The site on this target, a phage-barnase-EndoU-colicinE5/D-RelE-like nuclease 3 domain-containing protein from Eubacteriales, poses a mixed chemical problem. Tyrosines and aliphatic side chains lie among carboxylates, amides and exposed backbone, so a binder must cover nonpolar surface while repaying polar groups for the water they lose.

The target sequence is: MNNNIKPIINTPNIFSEYYEFISGYDYIYKSEGLVKHIEKRHPECIDYLSKLEEIISFPDYIGINPNEKEKSFELVKIFDANIQIGIKLDVSKDYLYVATLHTITNSKLQHRLKNGRLKKFDK

The starting antibody Fv is: VH: QVQLVQSGAEVKKPGSSVKVSCKASGGSISYYIVGWVRQAPGQGLEWVGSVVPFFDMANYARKFQGRVTITADKSSNIAYMELTSLRFEDTAVYYCARRRIPVPGITVTREERFDIVWGQGTTVTVSS VL: QSALTQPPSASGSPGQSVTISCTGTYNNRGLLYRISWYQQHAGKVPKLMIFEASKRASGVPDRFSGSKSGNTASLTVSGLQAEDEADYYCSSFNSNNNSLVFGGGTKLTVL

Here is the predicted structure of the unmutated complex.
């Protein structure tokens, strides 16, 4: 099968300053089932799929979920809603991919900023 | 191990064009970024642009946008840089260089993905 | 106008240590985390010594070490030997636009 595999975007250079494991992963991909996952679990977020490049290029906050066992990081962008995406490293296939996209409440956002899970993204 | 051999020196007149080749041996260029960097006499190194043959993707420094075309022929393992409307300040040594990229399902060691291999350089002289 | 700036030369006597700097610009944040150091003897292909700022490449003696602090990456060569006389380049890549980035090189002389 001849596949034209295309990434969402080139990995922003600055991300390596935040998390060293990102170094050497030049591209961020969509996971295969992401759209169906969002349609099933987060249907209110489906319109934000078209904004993945903007979220990755110009996030408002960056962090790591302390309960996640895999190498990963998360980005938050403020629109009419607070949108969080999770980006994971697939070690066996050697690439970064967007695994999740959902909203978070203002209360949850402030809590995660206060406890250090999220921090302001310094462009 | 992929080695890079560039085409020979060129003497060109202002307003003309030059096309420099960069032949890879010892492996396919499909899984590399192939970049072009120049060094004018007495000056530092300046990135001109890059091609990623696997994605058919090229990027150019803003300064060269509109005057440069960078391509790769995967079947012959040759990358090219063509610079048009040559000026006296385009006189420089032009280097190709390559860096291995990971693609989903094709694992690359961390050492390999940071190793940049350089061609020997091609002197381009623009004079009247 | 390179994004990475090196001193043009450095020197030391056999057995001493020499440190070569590689200074980045603020506008190219992230480059220093991906710094590689290359050794090039005259007429030879560059050899990778250090990658990811501080990791030694396979087969490189542990007297070669790399570090970074602030906007500066450093290559330190301890216990200088005559064969260490070479040109040394720092390099990186900018994933935003697939650019390859090089310092201007440092000629190391062993006295």

Residues are numbered sequentially along each chain, without an antibody numbering scheme. All structures and binding effects here come from prediction rather than laboratory measurement. Each candidate modifies the working design, the best one so far.

## Candidate 1

For heavy-chain Arg99Lys + Phe114Ile + light-chain Phe93Trp, the predicted effect on binding is a large decrease. In CDR-H3, Lys99 loses arginine's salt bridge to target Asp26, and Ile114 leaves target Ser23 and Gly24, which phenylalanine covered. Light-chain Trp93 trades target Asp26 for Asn10 and Asn13. Keeping a charge or a hydrophobic character evidently need not keep a contact. The starting design stays.

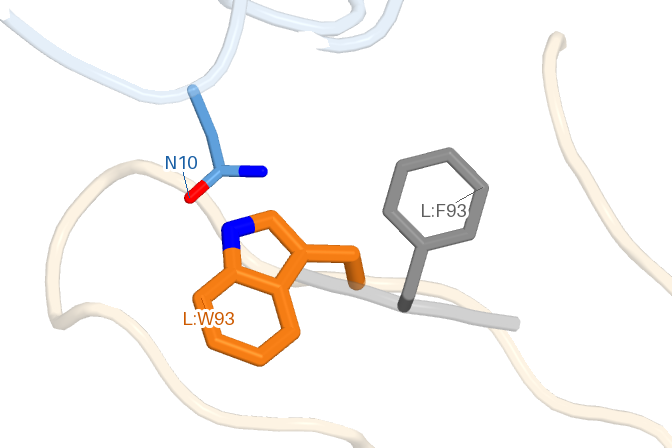
Light-chain Phe93Trp near target Asn10, with the old binder overlaid on the new pose, the old side chain gray, the new one orange and target residues blue. In every panel, a dashed line is a polar contact in that particular model; the text follows the consensus of the predictions, so the two can differ.

## Candidate 2

The heavy-chain Met57Lys + light-chain Arg34Lys + Asn96Arg variant is predicted to engage the target about as strongly as the working design. Heavy-chain position 57 remains peripheral. Light-chain Lys34 still hydrogen-bonds to target Asn13 but loses Ser16, while Arg96 gives up asparagine's bonds to target Asn10 and Asn13. New contacts from heavy-chain Pro102 may compensate. Nothing is carried forward.

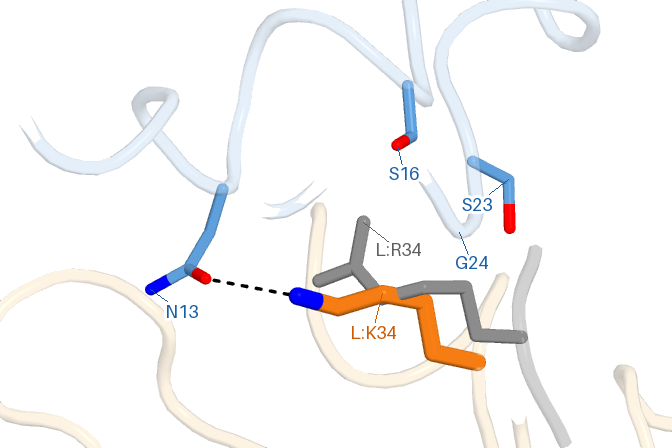
Light-chain Arg34Lys with target Asn13, Ser16, Ser23 and Gly24.

## Candidate 3

Applied to the working design, heavy-chain Gly105Glu + Thr107Arg disfavors binding in the model. In CDR-H3, Glu105 replaces glycine's backbone-to-backbone hydrogen bond to target Lys93 with a salt bridge. Arg107 reaches the backbone of target Ser92, abandoning threonine's contact with Asp94. An exposed ion pair may be poor payment for a close backbone fit, and both changes are dropped.

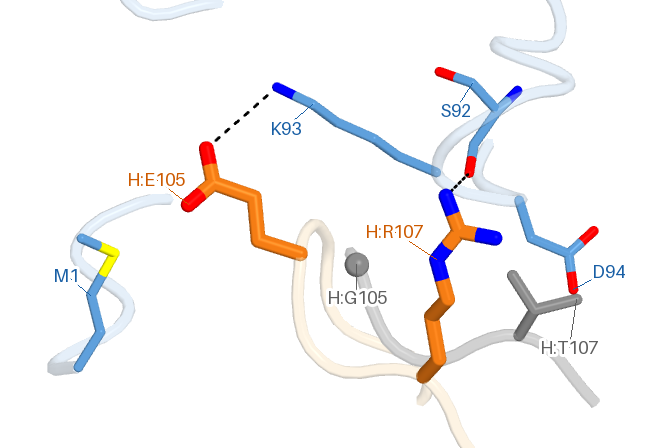
Heavy-chain Gly105Glu + Thr107Arg with target Ser92, Lys93 and Asp94.

## Candidate 4

With heavy-chain Pro104Phe + light-chain Gly30Ser in place, the binder is predicted to underperform the working design. Heavy-chain Phe104 keeps proline's partners, target Tyr29 and Tyr95, and adds Asn2 and Ile5. Light-chain Ser30 settles against target Asn13 and Glu17. These gains do not explain the decline, though losing proline's rigidity might. The pair is set aside.

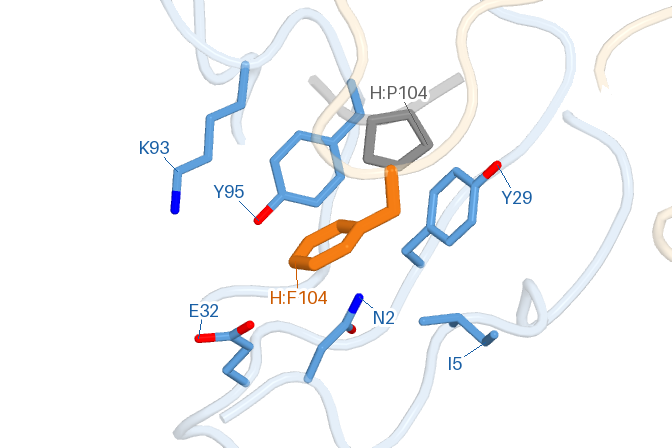
Heavy-chain Pro104Phe with target Asn2, Ile5, Tyr29 and Tyr95.

## Candidate 5

Given heavy-chain Ile33Phe + Val103Ile + light-chain Ser95Asn, the binder is expected to bind much as before. Heavy-chain position 33 has no lasting target contact either way, and position 103 only skims the surface. In CDR-L3, Asn95 reproduces serine's hydrogen bonds to target Asn10, Thr11 and Asn13, mostly made through its own backbone, which may explain the tolerance. The working design stands.

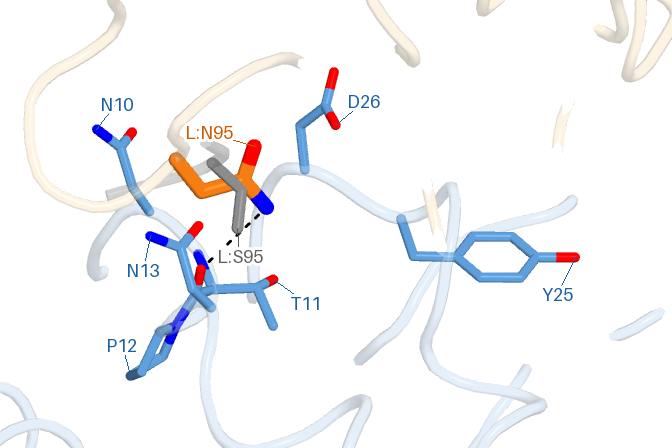
Light-chain Ser95Asn with target Asn10, Thr11, Asn13 and Asp26.

## Candidate 6

For heavy-chain Pro102Thr + Glu111Ile, the computed effect on binding is roughly nil. Heavy-chain Thr102 rests on target Tyr25 as proline did and adds hydrogen bonds to Asp26 and Tyr29, while position 111 stays clear of the target. Light-chain Arg34 exchanges its bonds to target Asn13 and Ser16 for a salt bridge with Asp26, so gains and losses may cancel. Neither change is kept.

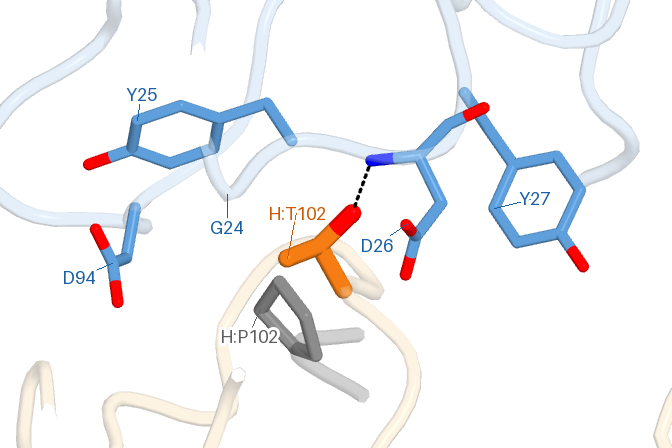
Heavy-chain Pro102Thr with target Tyr25, Asp26 and Tyr27.

## Candidate 7

The heavy-chain Gly105Met + light-chain Gly30Gln + Arg34Lys variant is predicted to engage the target less strongly than the working design. Heavy-chain Met105 touches target Ile5 but loses the backbone bond to Lys93. Light-chain Gln30 makes little contact, and Lys34 lacks arginine's hydrogen bonds to target Asn13 and Ser16. Since Arg34Lys also appeared in neutral candidate 2, suspicion leans toward the glycine replacements. All are discarded.

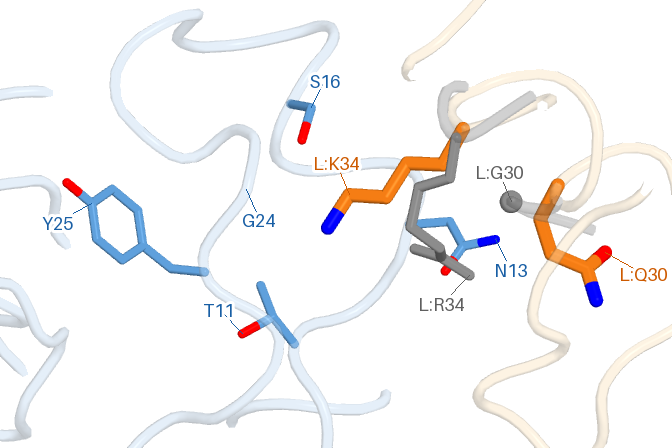
Light-chain Arg34Lys + Gly30Gln near target Asn13 and Ser16, with the old binder overlaid on the new pose.

## Candidate 8

Applied to the working design, heavy-chain Phe114Met + light-chain Leu31His is predicted to disfavor binding. Light-chain His31 gains a hydrogen bond to target Glu17, but heavy-chain Met114 leaves Ser23 and Gly24 of the target, as isoleucine did. A flat ring may suit this stretch of small residues better than an aliphatic chain. The starting design remains.

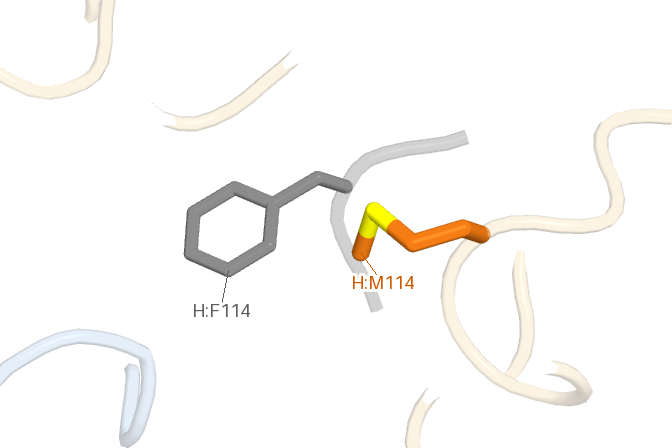
Heavy-chain Phe114Met, with the old binder overlaid on the new pose and no target residue near enough to draw.

## Candidate 9

With heavy-chain Arg113Lys + light-chain Asn96Glu in place, the binder is predicted to outperform the working design. Heavy-chain Lys113 loses arginine's bond to the target Gly24 backbone but keeps the salt bridge to Asp94 and still lies along Gly24 and Tyr25. Light-chain Glu96 gives up a bond to target Asn10, gains contact with Pro12, and hydrogen-bonds to both the backbone and side chain of Asn13. That closer fit at the start of the target helix may help, although neither change is tested alone. Both enter the working design.

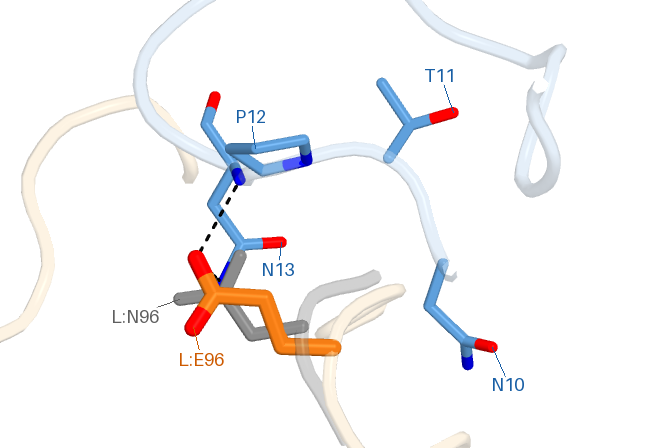
Light-chain Asn96Glu with target Asn10, Pro12 and Asn13.

## Candidate 10

Given heavy-chain Pro104Gly + Lys113Arg, the binder is expected to bind far worse. The model finds no reliable placement, so new contacts cannot be read. Heavy-chain Arg113 was compatible with the starting interface, making Gly104 the likelier cause: it removes the ring that met target Ile5, Tyr29 and Tyr95, and probably loosens CDR-H3. Candidate 9 is retained.

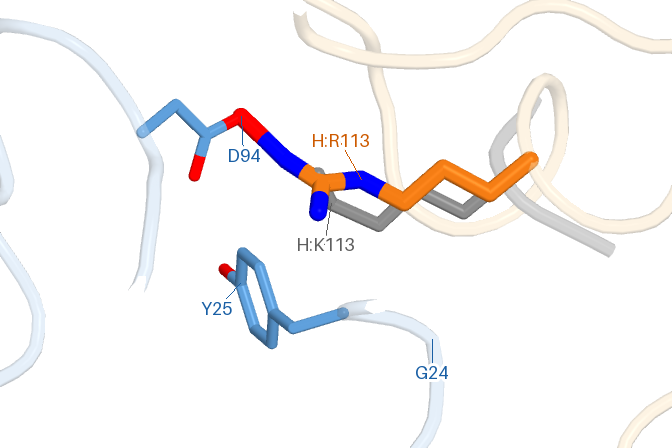
Heavy-chain Lys113Arg with target Gly24, Tyr25 and Asp94.

## Candidate 11

For heavy-chain Val52Asp + Phe54Ile + light-chain Tyr33Thr, the predicted effect on binding is an increase. Two formerly marginal CDR-H2 positions now engage: Asp52 hydrogen-bonds to target Tyr27, whose hydroxyl is a natural carboxylate partner, and Ile54 nestles against target Pro7 and Tyr27. Neighboring heavy-chain Phe55 extends to target Ile9 and Asn10. Light-chain Thr33 exchanges tyrosine's broad contact with the target helix for a hydrogen bond to Ser16. The three share the credit and form the new working design.

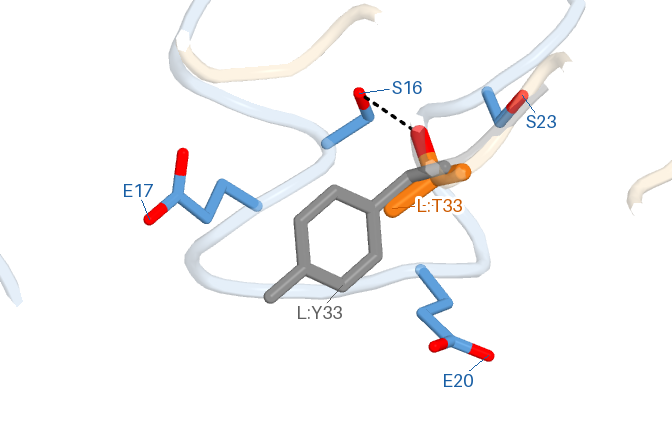
Light-chain Tyr33Thr with target Ser16, Glu17 and Glu20.

## Candidate 12

The heavy-chain Ile54Val + Thr107Tyr + Phe114Leu variant is predicted to engage the target far less strongly than the working design. Heavy-chain Val54 and Tyr107 keep their predecessors' partners, but Leu114 loses target Ser23 and only grazes Gly24. Heavy-chain Val108 also loses its backbone bond to target Asp94. The missing ring at 114 is again a plausible contributor, and the changes are dropped.

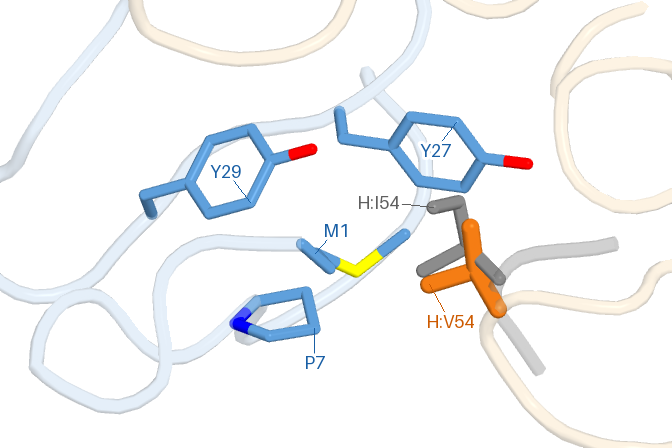
Heavy-chain Ile54Val with target Pro7 and Tyr27.

## Candidate 13

Applied to the working design, heavy-chain Pro104Gly + Gly105Asn + light-chain Thr33Tyr strongly disfavors predicted binding. Heavy-chain Gly104 leaves target Tyr29 and Tyr95, and Asn105 loses the backbone bond to target Lys93. Light-chain Tyr33 swaps its hydrogen bond to target Ser16 for broader packing. The original proline and glycine probably shape this part of CDR-H3 together. Candidate 11 stays.

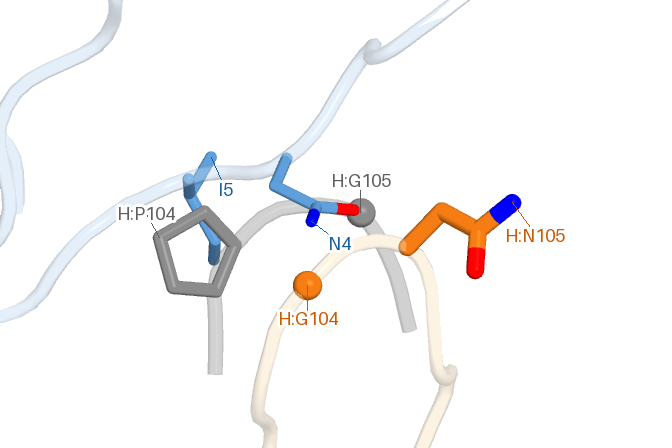
Heavy-chain Pro104Gly + Gly105Asn near target Asn4 and Ile5, with the old binder overlaid on the new pose.

## Candidate 14

With heavy-chain Ile54Phe + Gly105Asn + light-chain Arg29Pro in place, the binder falls short of the working design in the model. Heavy-chain Phe54 preserves contact with target Pro7 and Tyr27, but Asn105 again forfeits the Lys93 bond. In CDR-L1, Pro29 loses arginine's salt bridge to target Glu17 and hydrogen bonds to Asn13 and Asp122. Either polar loss could matter, and none of the changes is kept.

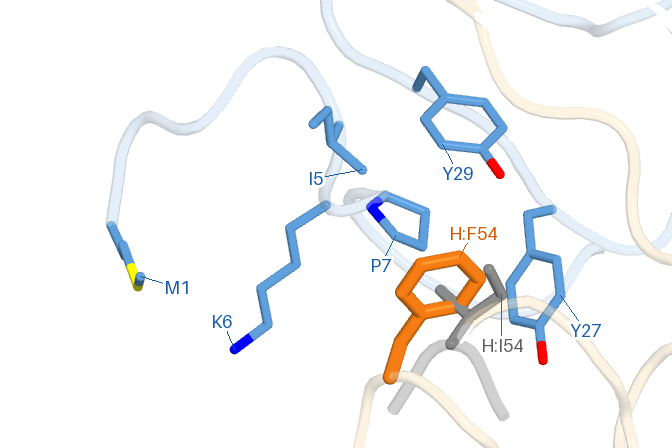
Heavy-chain Ile54Phe with target Pro7 and Tyr27.

## Candidate 15

Given light-chain Gly30Ser + Glu52Arg + Ser95Ile, the binder is expected to bind much worse. Light-chain Ser30 adds packing against the target helix, and Arg52 gains a salt bridge to target Glu20. Light-chain Ile95 keeps its backbone bonds but, lacking a polar side chain, loses the one to target Thr11. Light-chain Arg29 also slips from target Asn13 and Ile14. These shifts only partly explain so large a decline. The working design is unchanged.

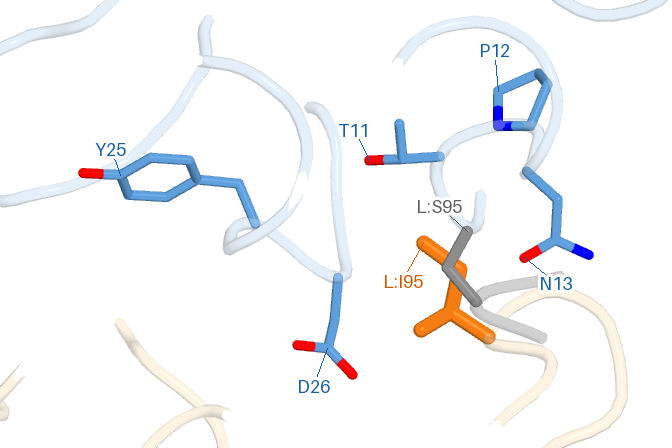
Light-chain Ser95Ile with target Thr11, Asn13 and Asp26.

## Candidate 16

For heavy-chain Phe55Tyr + Lys113Ile + light-chain Arg29Tyr, the computed effect on binding is a large decrease. Heavy-chain Tyr55 loses target Ile9 and Asn10. Heavy-chain Ile113 cannot pair with target Asp94, and light-chain Tyr29 gives up the salt bridge to target Glu17. Removing positive charges that face carboxylates is a likely cost, and the changes are discarded.

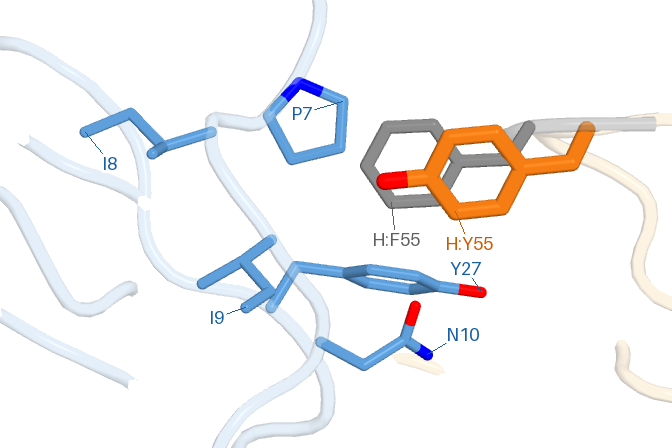
Heavy-chain Phe55Tyr with target Pro7, Ile9, Asn10 and Tyr27.

## What the predictions favor

Candidate 11 is the best design overall, combining heavy-chain Val52Asp + Phe54Ile + Arg113Lys with light-chain Tyr33Thr + Asn96Glu. Its modelled interface is confident, and it is predicted to bind far better than the start.

Its sequence is: VH: QVQLVQSGAEVKKPGSSVKVSCKASGGSISYYIVGWVRQAPGQGLEWVGSVDPIFDMANYARKFQGRVTITADKSSNIAYMELTSLRFEDTAVYYCARRRIPVPGITVTREEKFDIVWGQGTTVTVSS VL: QSALTQPPSASGSPGQSVTISCTGTYNNRGLLTRISWYQQHAGKVPKLMIFEASKRASGVPDRFSGSKSGNTASLTVSGLQAEDEADYYCSSFNSENNSLVFGGGTKLTVL

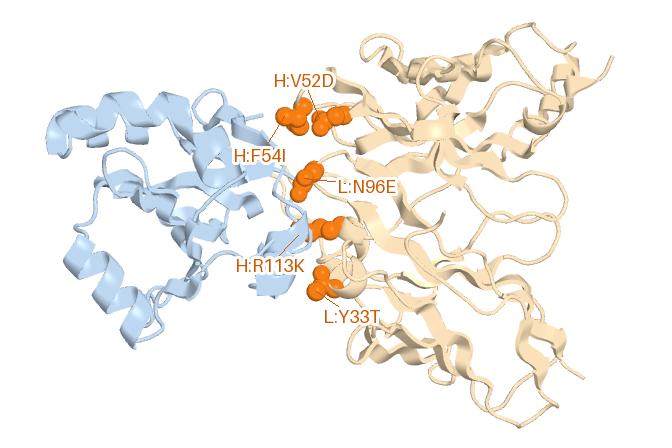
The final complex, with the target pale blue, the binder pale orange and side chains that differ from the start as orange spheres.

Because changes came in groups, individual preferences are inferences. Around target Pro7 and Tyr27, the predictions favor nonpolar heavy-chain Ile54 and Phe55 beside a hydrogen-bond acceptor, Asp52. In CDR-H3 they favor rigid Pro104 against target Tyr29 and Tyr95, Gly105 for the backbone bond to target Lys93, and aromatic Phe114 over target Ser23 and Gly24.

The target's carboxylates call for positive partners: heavy-chain Arg99 for Asp26, heavy-chain Lys113 for Asp94, and light-chain Arg29 for Glu17. From target Asn10 to Ser16, the predictions favor polar light-chain residues, namely Thr33, Arg34, serine or asparagine at 95, and Glu96.

Avoid replacing heavy-chain Pro104, Gly105 or Phe114, or light-chain Gly30, since every candidate doing so is predicted to bind worse. Avoid, too, trading an established backbone fit for extra bulk or a new salt bridge, as added contacts alone are a poor guide to predicted binding here.